The starting design was an antibody Fv set against a HicB family antitoxin from a type II toxin-antitoxin system of Bacillota.

Target sequence: MYKDVYIFPAIFDYADDGISIEFPDLPGCLSCASTDEEALYMAQDVLKGFLVCMEKENEEIPKPTPLKDIKEEENQRAVLIEVCVASLREKNKNKFVKKTLSIPYYLNVEAERAGINFSQALQVALKEKLNIN

Starting design: VH: QVQLVESGGGLVQPGRSLRLSCAASGFKISLYAMHWVRQVPGKGLEWVSGILGFSDPTVYADFVKGRFTIARDNAKNSLFLQMNSLRAEDTALYYCAKNGGIGSPNARGMVVWGQGTTVTVSS VL: AIQMTQSPSSLSASVGDRVTITCRTSQTVRRYLNWYQQKPGKAPKLLIYDASNLQSGVPSRFSGSGYGTDFTLTISSLQPEDFATYFCQQLARFRAAFGQGTKVEIK

The two are predicted to dock like this:
């Protein structure tokens, strides 16, 4: 059964020329980075893509090794990586959900008078906040 | 069947450019680490460049020094090596290689190789 | 850059001999050391991955061992088809490197 959210331990392996990223439970889920901030981004990105591809190929996704059971060698750090894969599935890209919201009365009156599409305005605002084009 | 076929080699003058292609079949190229490895006839193997899976981070051997660019086109299921400012020492047989991957313990091994395409850099 | 040194550069052996090839790295590559076989005019073939794991379809007379900086490929009883060049290769930091090769010749 495939989940919407996964948490897997990654190993960040630090060297003079950068950070190597691997997932002990997911052979082939590999990446690299130059800084800790980039490494976190790249680990999340590769994990999301790898898991979506495993799902498409009907591969069994293994149980994550608990972080406490990961052995760190010198210059290694184990890091938990959480990803949501639901938004990357093709079946969910055109899905709409309803939200019930409260807004100030004066804003509602002015928006209705101006003929504003509340759903579209909300989508634009959310995309801007999430830095999505 | 999983297969890699290189093309685009040839004779070029020093300082010129050449673009190698590697057509993949039997698998989606975007899911796997891919490499270019070269070999002068009768000599050893020399790793040139790699592109890691899904997120496409690229890595290069030190001798490349910004002259070569690895890329892939997922729509064409093809790997490329753009080689600029070619030198005589770049003369070699160029292989395309695929790592193992999803669901496989051999993910860091180059499990599939093409037959290579020859690059000759000569005046 | 990680330097890779194979020993010996070449050797002569007879069918049935035990052959040992070593690979030393300038920095730790942990277990991420692979072995390849190459015959003339052919692409390399993966034999051993991650120091000691036998690739599918490779005869059990091949074995690998090592961790860190010192690695060994062993052929327990050399066969006629094993006369080839052998390469070690590291992929610890995804900037791969190959050893210079070891040519195994018929005595």
């Amino acid at each position: 059964m495939y989940k919407d959210v996964y948490i897997f331990p990654a190993i960040f392996d630090y060297a003079d020329d950068g950070i190597s990223i691997e997932f002990p439970d997911l052979p082939g889920c590999l990446s690299c980075a130059s800084t800790d901030e980039e490494a976190l981004y790249m680990a999340q990105d590769v994990l999301k893509g790898f898991l979506v591809c495993m799902e498409k190929e009907n591969e069994e996704i293994p149980k994550p090794t608990p972080l406490k059971d990961i052995k760190e060698e010198e210059n290694q750090r184990a890091v938990l990586i959480e990803v949501c894969v639901a938004s990357l599935r093709e079946k969910n890209k055109n899905k709409f959900v309803k939200k019930t919201l409260s807004i100030p009365y004066y804003l509602n009156v002015e928006a209705e008078r101006a003929g504003i599409n509340f759903s579209q305005a909300l989508q634009v605002a959310l995309k801007e906040k999430l830095n999505i084009n | 069947q999983v297969q890699l076929v290189e093309s685009g080699g040839g004779l070029v003058q020093p300082g010129r450019s050449l673009r190698l292609s590697c057509a993949a079949s039997g698998f989606k190229i975007s899911l796997y680490a891919m490499h270019w490895v070269r070999q002068v006839p009768g000599k050893g193997l020399e790793w040139v460049s790699g592109i890691l899976g899904f997120s496409d981070p690229t890595v290069y051997a030190d001798f490349v020094k910004g002259r070569f660019t690895i890329a892939r086109d997922n729509a064409k299921n093809s790997l490329f090596l753009q080689m600029n400012s070619l030198r005589a020492e770049d003369t070699a047989l160029y292989y395309c290689a695929k790592n193992g991957g999803i669901g496989s313990p051999n993910a860091r091994g180059m499990v599939v190789w093409g037959q290579g395409t020859t690059v000759t850099v000569s005046s | 850059a990680i330097q890779m040194t194979q020993s010996p550069s070449s050797l002569s052996a007879s069918v049935g001999d035990r052959v040992t090839i070593t690979c030393r790295t300038s920095q730790t590559v942990r277990r991420y050391l692979n072995w390849y076989q190459q015959k003339p005019g052919k692409a390399p073939k993966l034999l051993i991955y991650d120091a000691s794991n036998l690739q599918s379809g490779v005869p059990s007379r091949f074995s690998g061992s090592g961790y860190g900086t010192d690695f060994t490929l062993t052929i327990s009883s050399l066969q006629p088809e094993d006369f080839a060049t052998y390469f070690c290769q590291q992929l610890a930091r995804f900037r791969a490197a190959f050893g210079q090769g070891t040519k195994v010749e018929i005595k």

All structures and effects on binding described here were computed, not measured. Binder residues carry H: or L: for the heavy or light chain, target residues have no prefix, and numbering is sequential along each chain.

The heavy chain covered a largely nonpolar surface. H:Leu31, H:Phe54 and H:Ile102 lay against the helix bearing Val46, Phe50 and Cys53, while H:Leu52 and H:Pro57 rested on the strand around Cys32. Elsewhere, charges paired up: H:Arg108 with Glu22, L:Arg30 with Asp13 and Glu73, and L:Arg95 with Asp17.

The mutant combining H:P57N, L:R30Y and L:F94M was predicted to associate less readily than the parent sequence. H:Asn57 added a hydrogen bond to Ser31, and L:Met94 touched Ser20 as phenylalanine had. L:Tyr30 hydrogen-bonded to Asp13 and Gln76 but could not reproduce arginine's salt bridges, a plausible cost on this acidic patch.

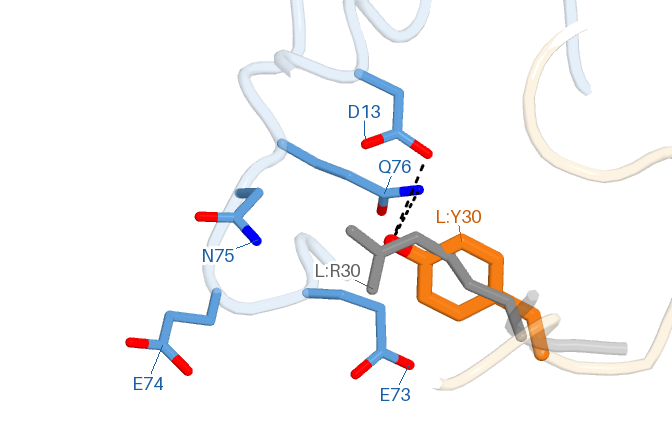
L:R30Y near Asp13, Glu73 and Gln76, with the old side chain gray, the new one orange and target residues blue. In every panel, a dashed line is a polar contact in that particular model; the text follows the consensus of the predictions, so the two can differ.

With H:I102M, H:S104E and H:A107Y, the modelled hold on the target was stronger. In CDR-H3, the flexible H:Met102 kept Phe50 and Cys53 and also reached Met54. H:Tyr107 covered Pro27, Gly28 and Leu30, where alanine had hardly made contact. H:Glu104 stayed peripheral, so the added nonpolar packing probably mattered most. This mutant became the parent sequence.

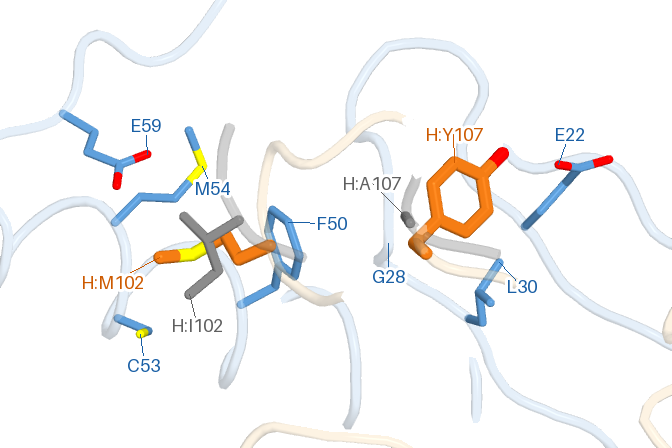
H:I102M and H:A107Y with Gly28, Leu30, Phe50, Cys53 and Met54.

By the model's reckoning, H:M102F, L:Y32H and L:F94L made a weaker binder than the parent sequence. H:Phe102 retained methionine's partners and added Glu59, and L:Leu94 shifted toward Ser31 and Cys32. The clearest loss was in CDR-L1, where the shorter L:His32 missed the hydrogen bond that tyrosine had donated to Glu22.

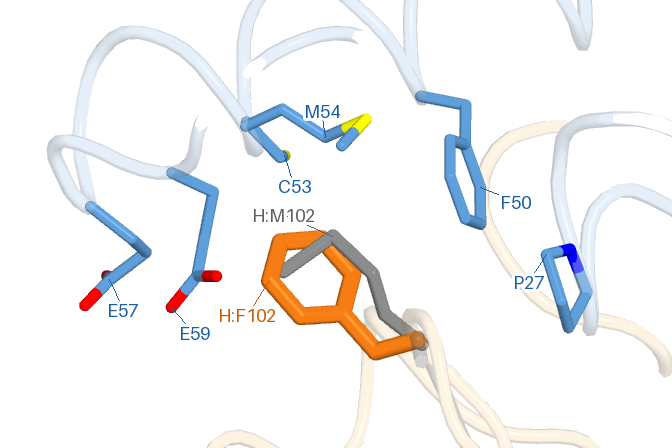
H:M102F among Phe50, Cys53, Met54 and Glu59.

The L:Q27R, L:Y32F and L:R93L mutant was expected to associate less readily. L:Arg27 gained a salt bridge to Asp13, but L:Phe32 lacked the hydroxyl for Glu22 and L:Leu93 the charge for Asp17. L:Arg30 also traded Asp13 and Glu73 for Glu22, so the light chain's polar network was both thinned and rearranged.

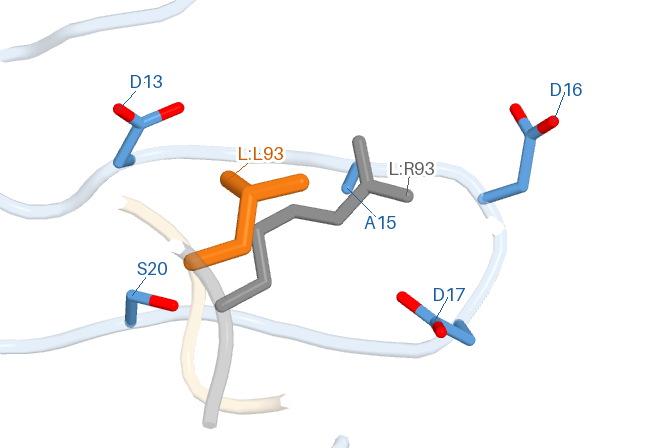
L:R93L near Asp13, Ala15 and Asp17.

After H:V59P and H:G101I, the predicted hold was much weaker. The original residues had only grazed Cys32 and Pro27, and neither replacement made steady contact. Bonds to Asp45 and Asp17 vanished elsewhere. Direct contacts explain little here, though adding a proline or removing a glycine can reshape a loop.

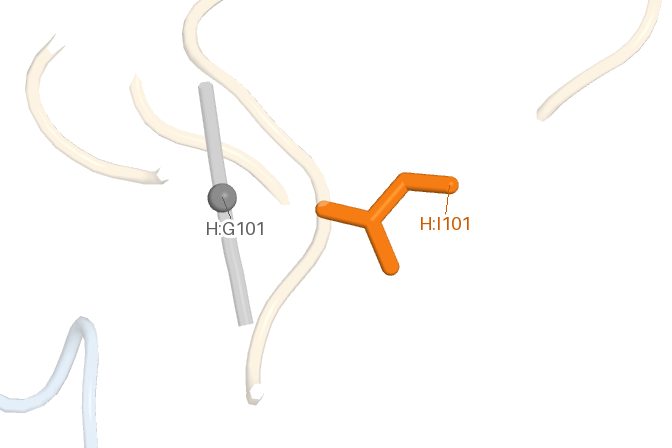
H:G101I, with no target residue close enough to be drawn.

The model judged the H:L52H and L:R30K mutant a far weaker binder. Polar H:His52 lost leucine's packing on Ser31 and Cys32. L:Lys30 kept the Asp13 salt bridge but not the one to Glu73, perhaps because lysine's compact charged tip spans separate carboxylates less easily than arginine's broad one.

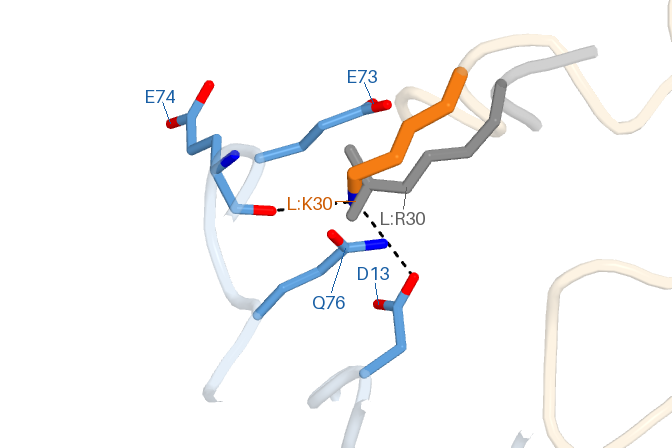
L:R30K with Asp13, Glu73, Glu74 and Gln76.

Together, H:G53T, H:M102E, L:R30I and L:R93K were predicted to make association far less favorable. The binder could not be placed reliably, so its new contacts were unknown. A carboxylate where methionine had met Phe50 and Met54, and the loss of L:Arg30's charge, were both plausible liabilities.

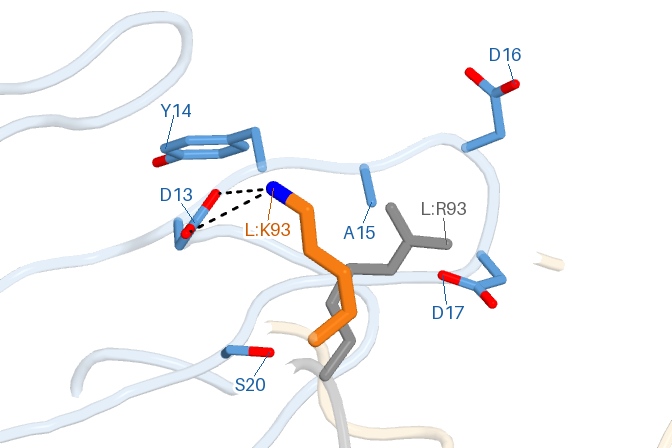
L:R93K with Asp13, Ala15 and Asp17.

With H:L52F and H:P57N in CDR-H2, the computed hold was stronger. H:Phe52 extended leucine's packing across Leu30, Ser31 and Cys32. Proline had simply rested on Cys32, whereas H:Asn57 hydrogen-bonded to its backbone and to Ser31, and touched Met42. A flat ring beside an amide seemed to suit this strand, although H:Ser55 lost its bond to Asp45. Both swaps entered the parent sequence, including one seen earlier in an unsuccessful combination.

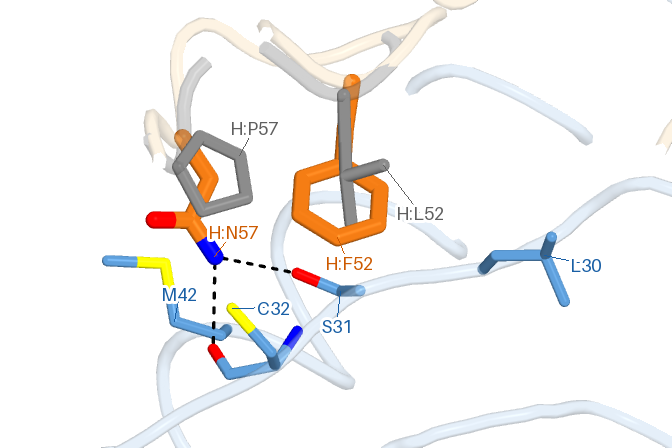
H:L52F and H:P57N against Leu30, Ser31, Cys32 and Met42.

By the model's estimate, H:F52W with L:Q27A gave a much weaker binder. H:Trp52 only brushed Leu30, losing phenylalanine's contact along the strand. Since L:Gln27 had scarcely touched the target, the likelier explanation was that the larger indole fitted poorly.

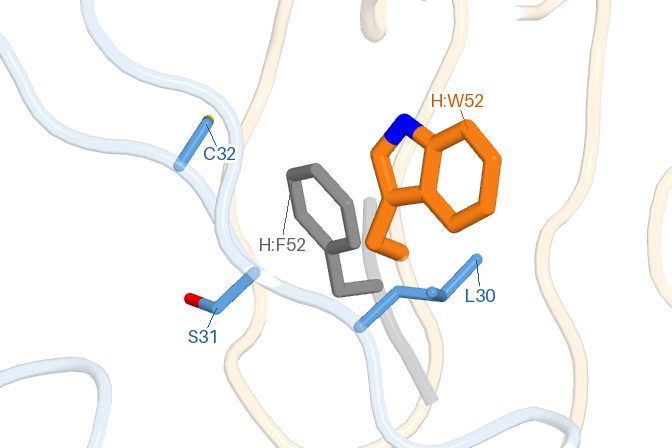
H:F52W beside Leu30, Ser31 and Cys32.

The mutant carrying H:F52L, H:G53D, H:Y107H and L:R93I was predicted to associate less readily. H:Asp53 gained a hydrogen bond to Ser31, and H:His107 preserved tyrosine's contacts. However, H:Leu52 made little contact with the strand, and L:Ile93 kept Ala15 while giving up arginine's salt bridge, which in this parent went to Asp13.

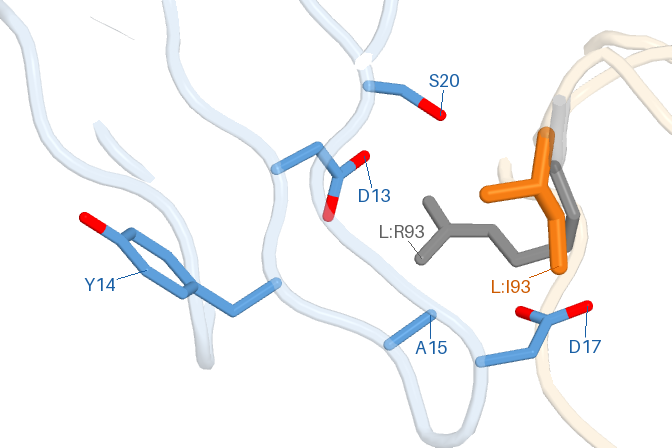
L:R93I near Asp13, Ala15 and Asp17.

With H:F52G, H:S55R, H:M102I and L:R95Y, the modelled hold was far weaker. H:Arg55 formed a salt bridge to Asp45, H:Ile102 matched methionine's partners, and L:95 remained marginal. Glycine, however, left the strand uncovered, and H:Asn57 lost Met42 and the Cys32 backbone, suggesting that the ring had helped position its neighbor.

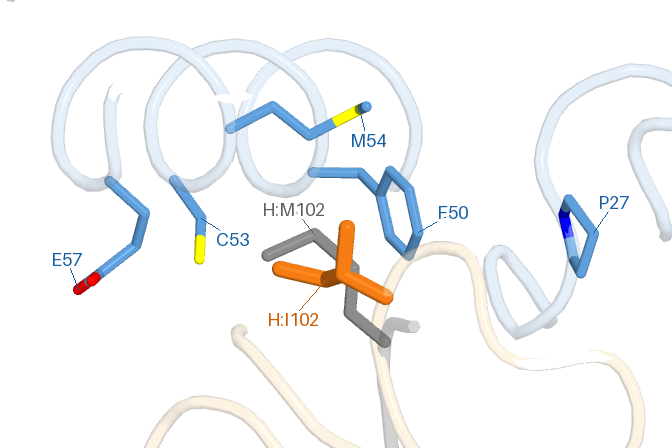
H:M102I against Phe50, Cys53 and Met54.

The model rated H:N57F, L:A92L and L:R95K together as a weaker binder. H:Phe57 touched Cys32 and Met42 but could not make asparagine's hydrogen bonds, probably the main cost. L:Leu92 kept its backbone bond to Ser20 and added contact with Asp13, while L:Lys95 lost an already faint contact with Asp17.

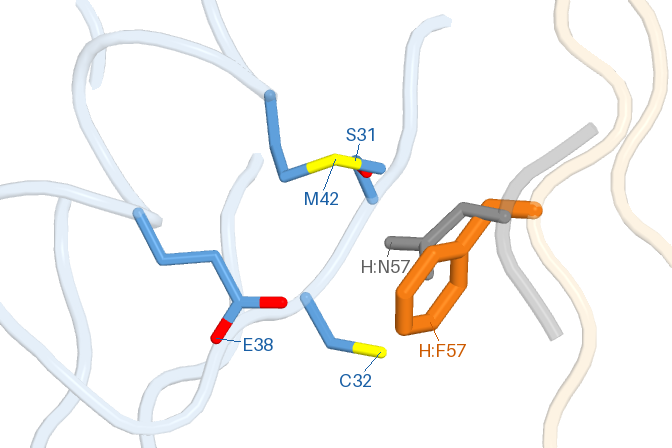
H:N57F near Ser31, Cys32 and Met42.

The H:F54P, H:M102W and L:F94A mutant was expected to associate far less readily. H:Pro54 kept Gly49 but lost Phe50 and Cys53. H:Trp102 hydrogen-bonded to Glu59 yet also left Cys53, and L:Ala94 shed most of phenylalanine's packing. H:Phe52 slipped off Ser31 and Cys32 as well, so the damage appeared widespread.

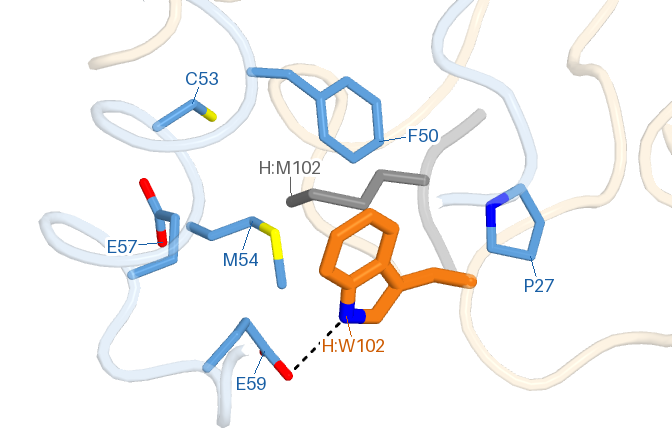
H:M102W with Phe50, Cys53, Met54 and Glu59.

After H:L31F and L:F94G, the predicted hold was essentially unchanged. H:Phe31 kept Cys53 and reached Glu57, while L:Gly94 gave up packing on Asp17 and Gly18. Either these changes offset each other or neither mattered much. The parent sequence was retained.

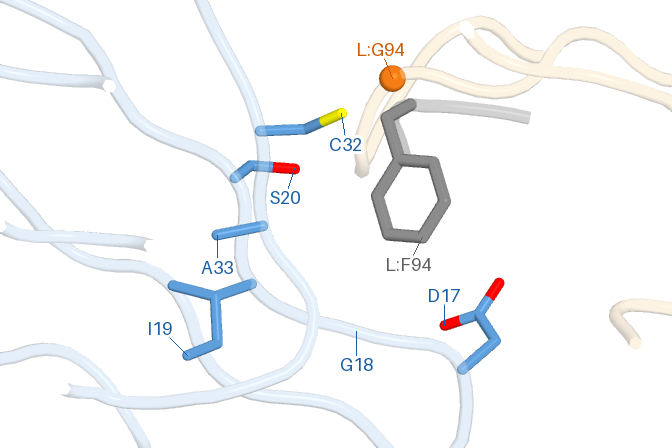
L:F94G near Asp17, Gly18 and Cys32.

By the model's reckoning, H:S55I with L:Y32R made a weaker binder. H:Ile55 packed against Asp45 and Val46, and L:Arg32 replaced tyrosine's hydrogen bond with salt bridges to Asp13 and Glu22. L:Ala92 lost its backbone bond to Ser20, but otherwise the contacts did not explain the result. Added salt bridges were no guarantee of a gain.

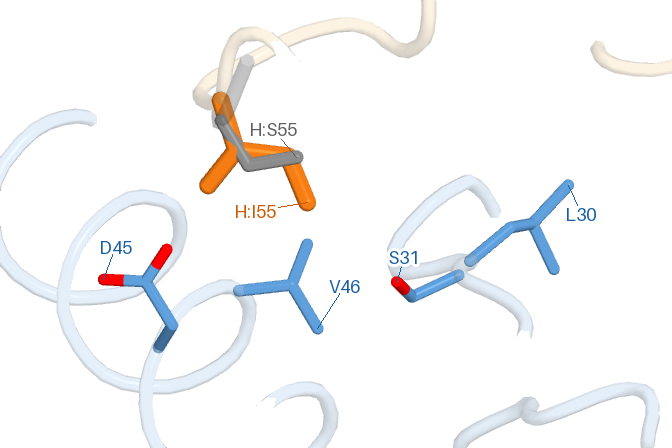
H:S55I beside Asp45 and Val46.

The mutant with H:L31R, H:Y32H, H:A33N and H:G103M was predicted to associate more readily. H:Arg31 kept leucine's contact with Cys53 and added a salt bridge to Glu57. Where glycine had made no steady contact, H:Met103 nestled among Leu26, Pro27, Phe50, Met54 and Pro62, and its backbone bonded to Pro27. H:His32 and H:Asn33 made little or no contact, so the charge pair and nonpolar burial were the likelier contributors. All four swaps were carried forward.

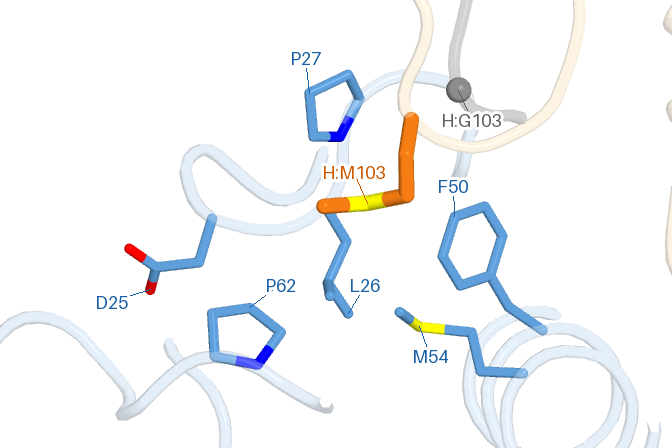
H:G103M among Leu26, Pro27, Phe50, Met54 and Pro62.

With H:F52I, H:F54Y and H:S55L, the computed hold was much weaker. H:Tyr54 traded Cys53 for Val46, and H:Leu55 touched Val46 as serine had. Branched H:Ile52 lost most of the ring's packing, and H:Asn57 again let go of Met42 and the Cys32 backbone, consistent with those positions working together.

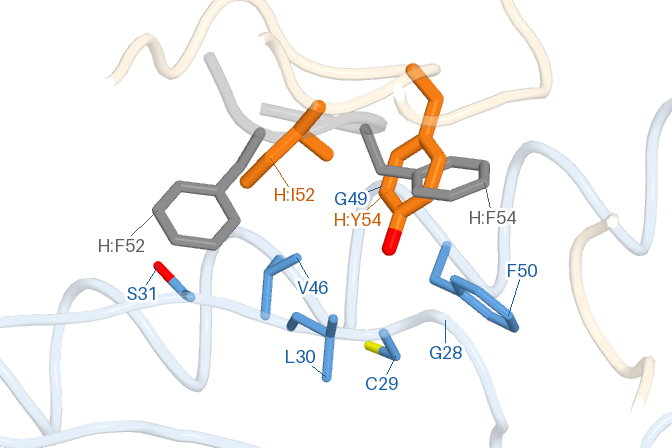
H:F54Y and H:F52I with Leu30, Ser31, Val46, Gly49 and Phe50.

The best design overall carried H:L31R, H:Y32H, H:A33N, H:L52F, H:P57N, H:I102M, H:G103M, H:S104E and H:A107Y, with the light chain unchanged. It was predicted to bind far better than the start, through a confidently modelled interface.

Final design: VH: QVQLVESGGGLVQPGRSLRLSCAASGFKISRHNMHWVRQVPGKGLEWVSGIFGFSDNTVYADFVKGRFTIARDNAKNSLFLQMNSLRAEDTALYYCAKNGGMMEPNYRGMVVWGQGTTVTVSS VL: AIQMTQSPSSLSASVGDRVTITCRTSQTVRRYLNWYQQKPGKAPKLLIYDASNLQSGVPSRFSGSGYGTDFTLTISSLQPEDFATYFCQQLARFRAAFGQGTKVEIK

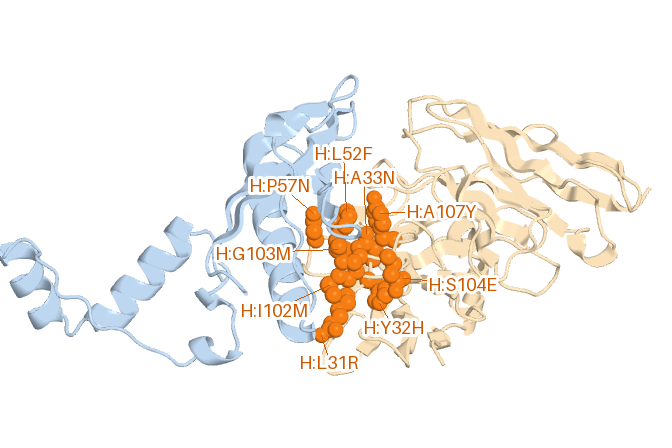
The whole final complex, with the target pale blue, the binder pale orange and side chains that differ from the start as orange spheres.

Because swaps always came in groups, the preferences at single positions are inferences. The predictions favor nonpolar coverage from the heavy chain: methionines at H:102 and H:103 around Phe50 and Met54, phenylalanine at H:54 on the helix, and tyrosine at H:107 over Pro27 to Leu30. Along Leu30 to Cys32, they favor phenylalanine at H:52 paired with a hydrogen-bonding asparagine at H:57. For the target's acidic residues, they favor arginines at H:31, H:108, L:30 and L:93, plus the hydroxyl of L:Tyr32 for Glu22. They argue against smaller, larger or polar replacements for H:Phe52, a charge or bulky ring at H:102, stripping the arginines at L:30 and L:93, and possibly new prolines in CDR-H2.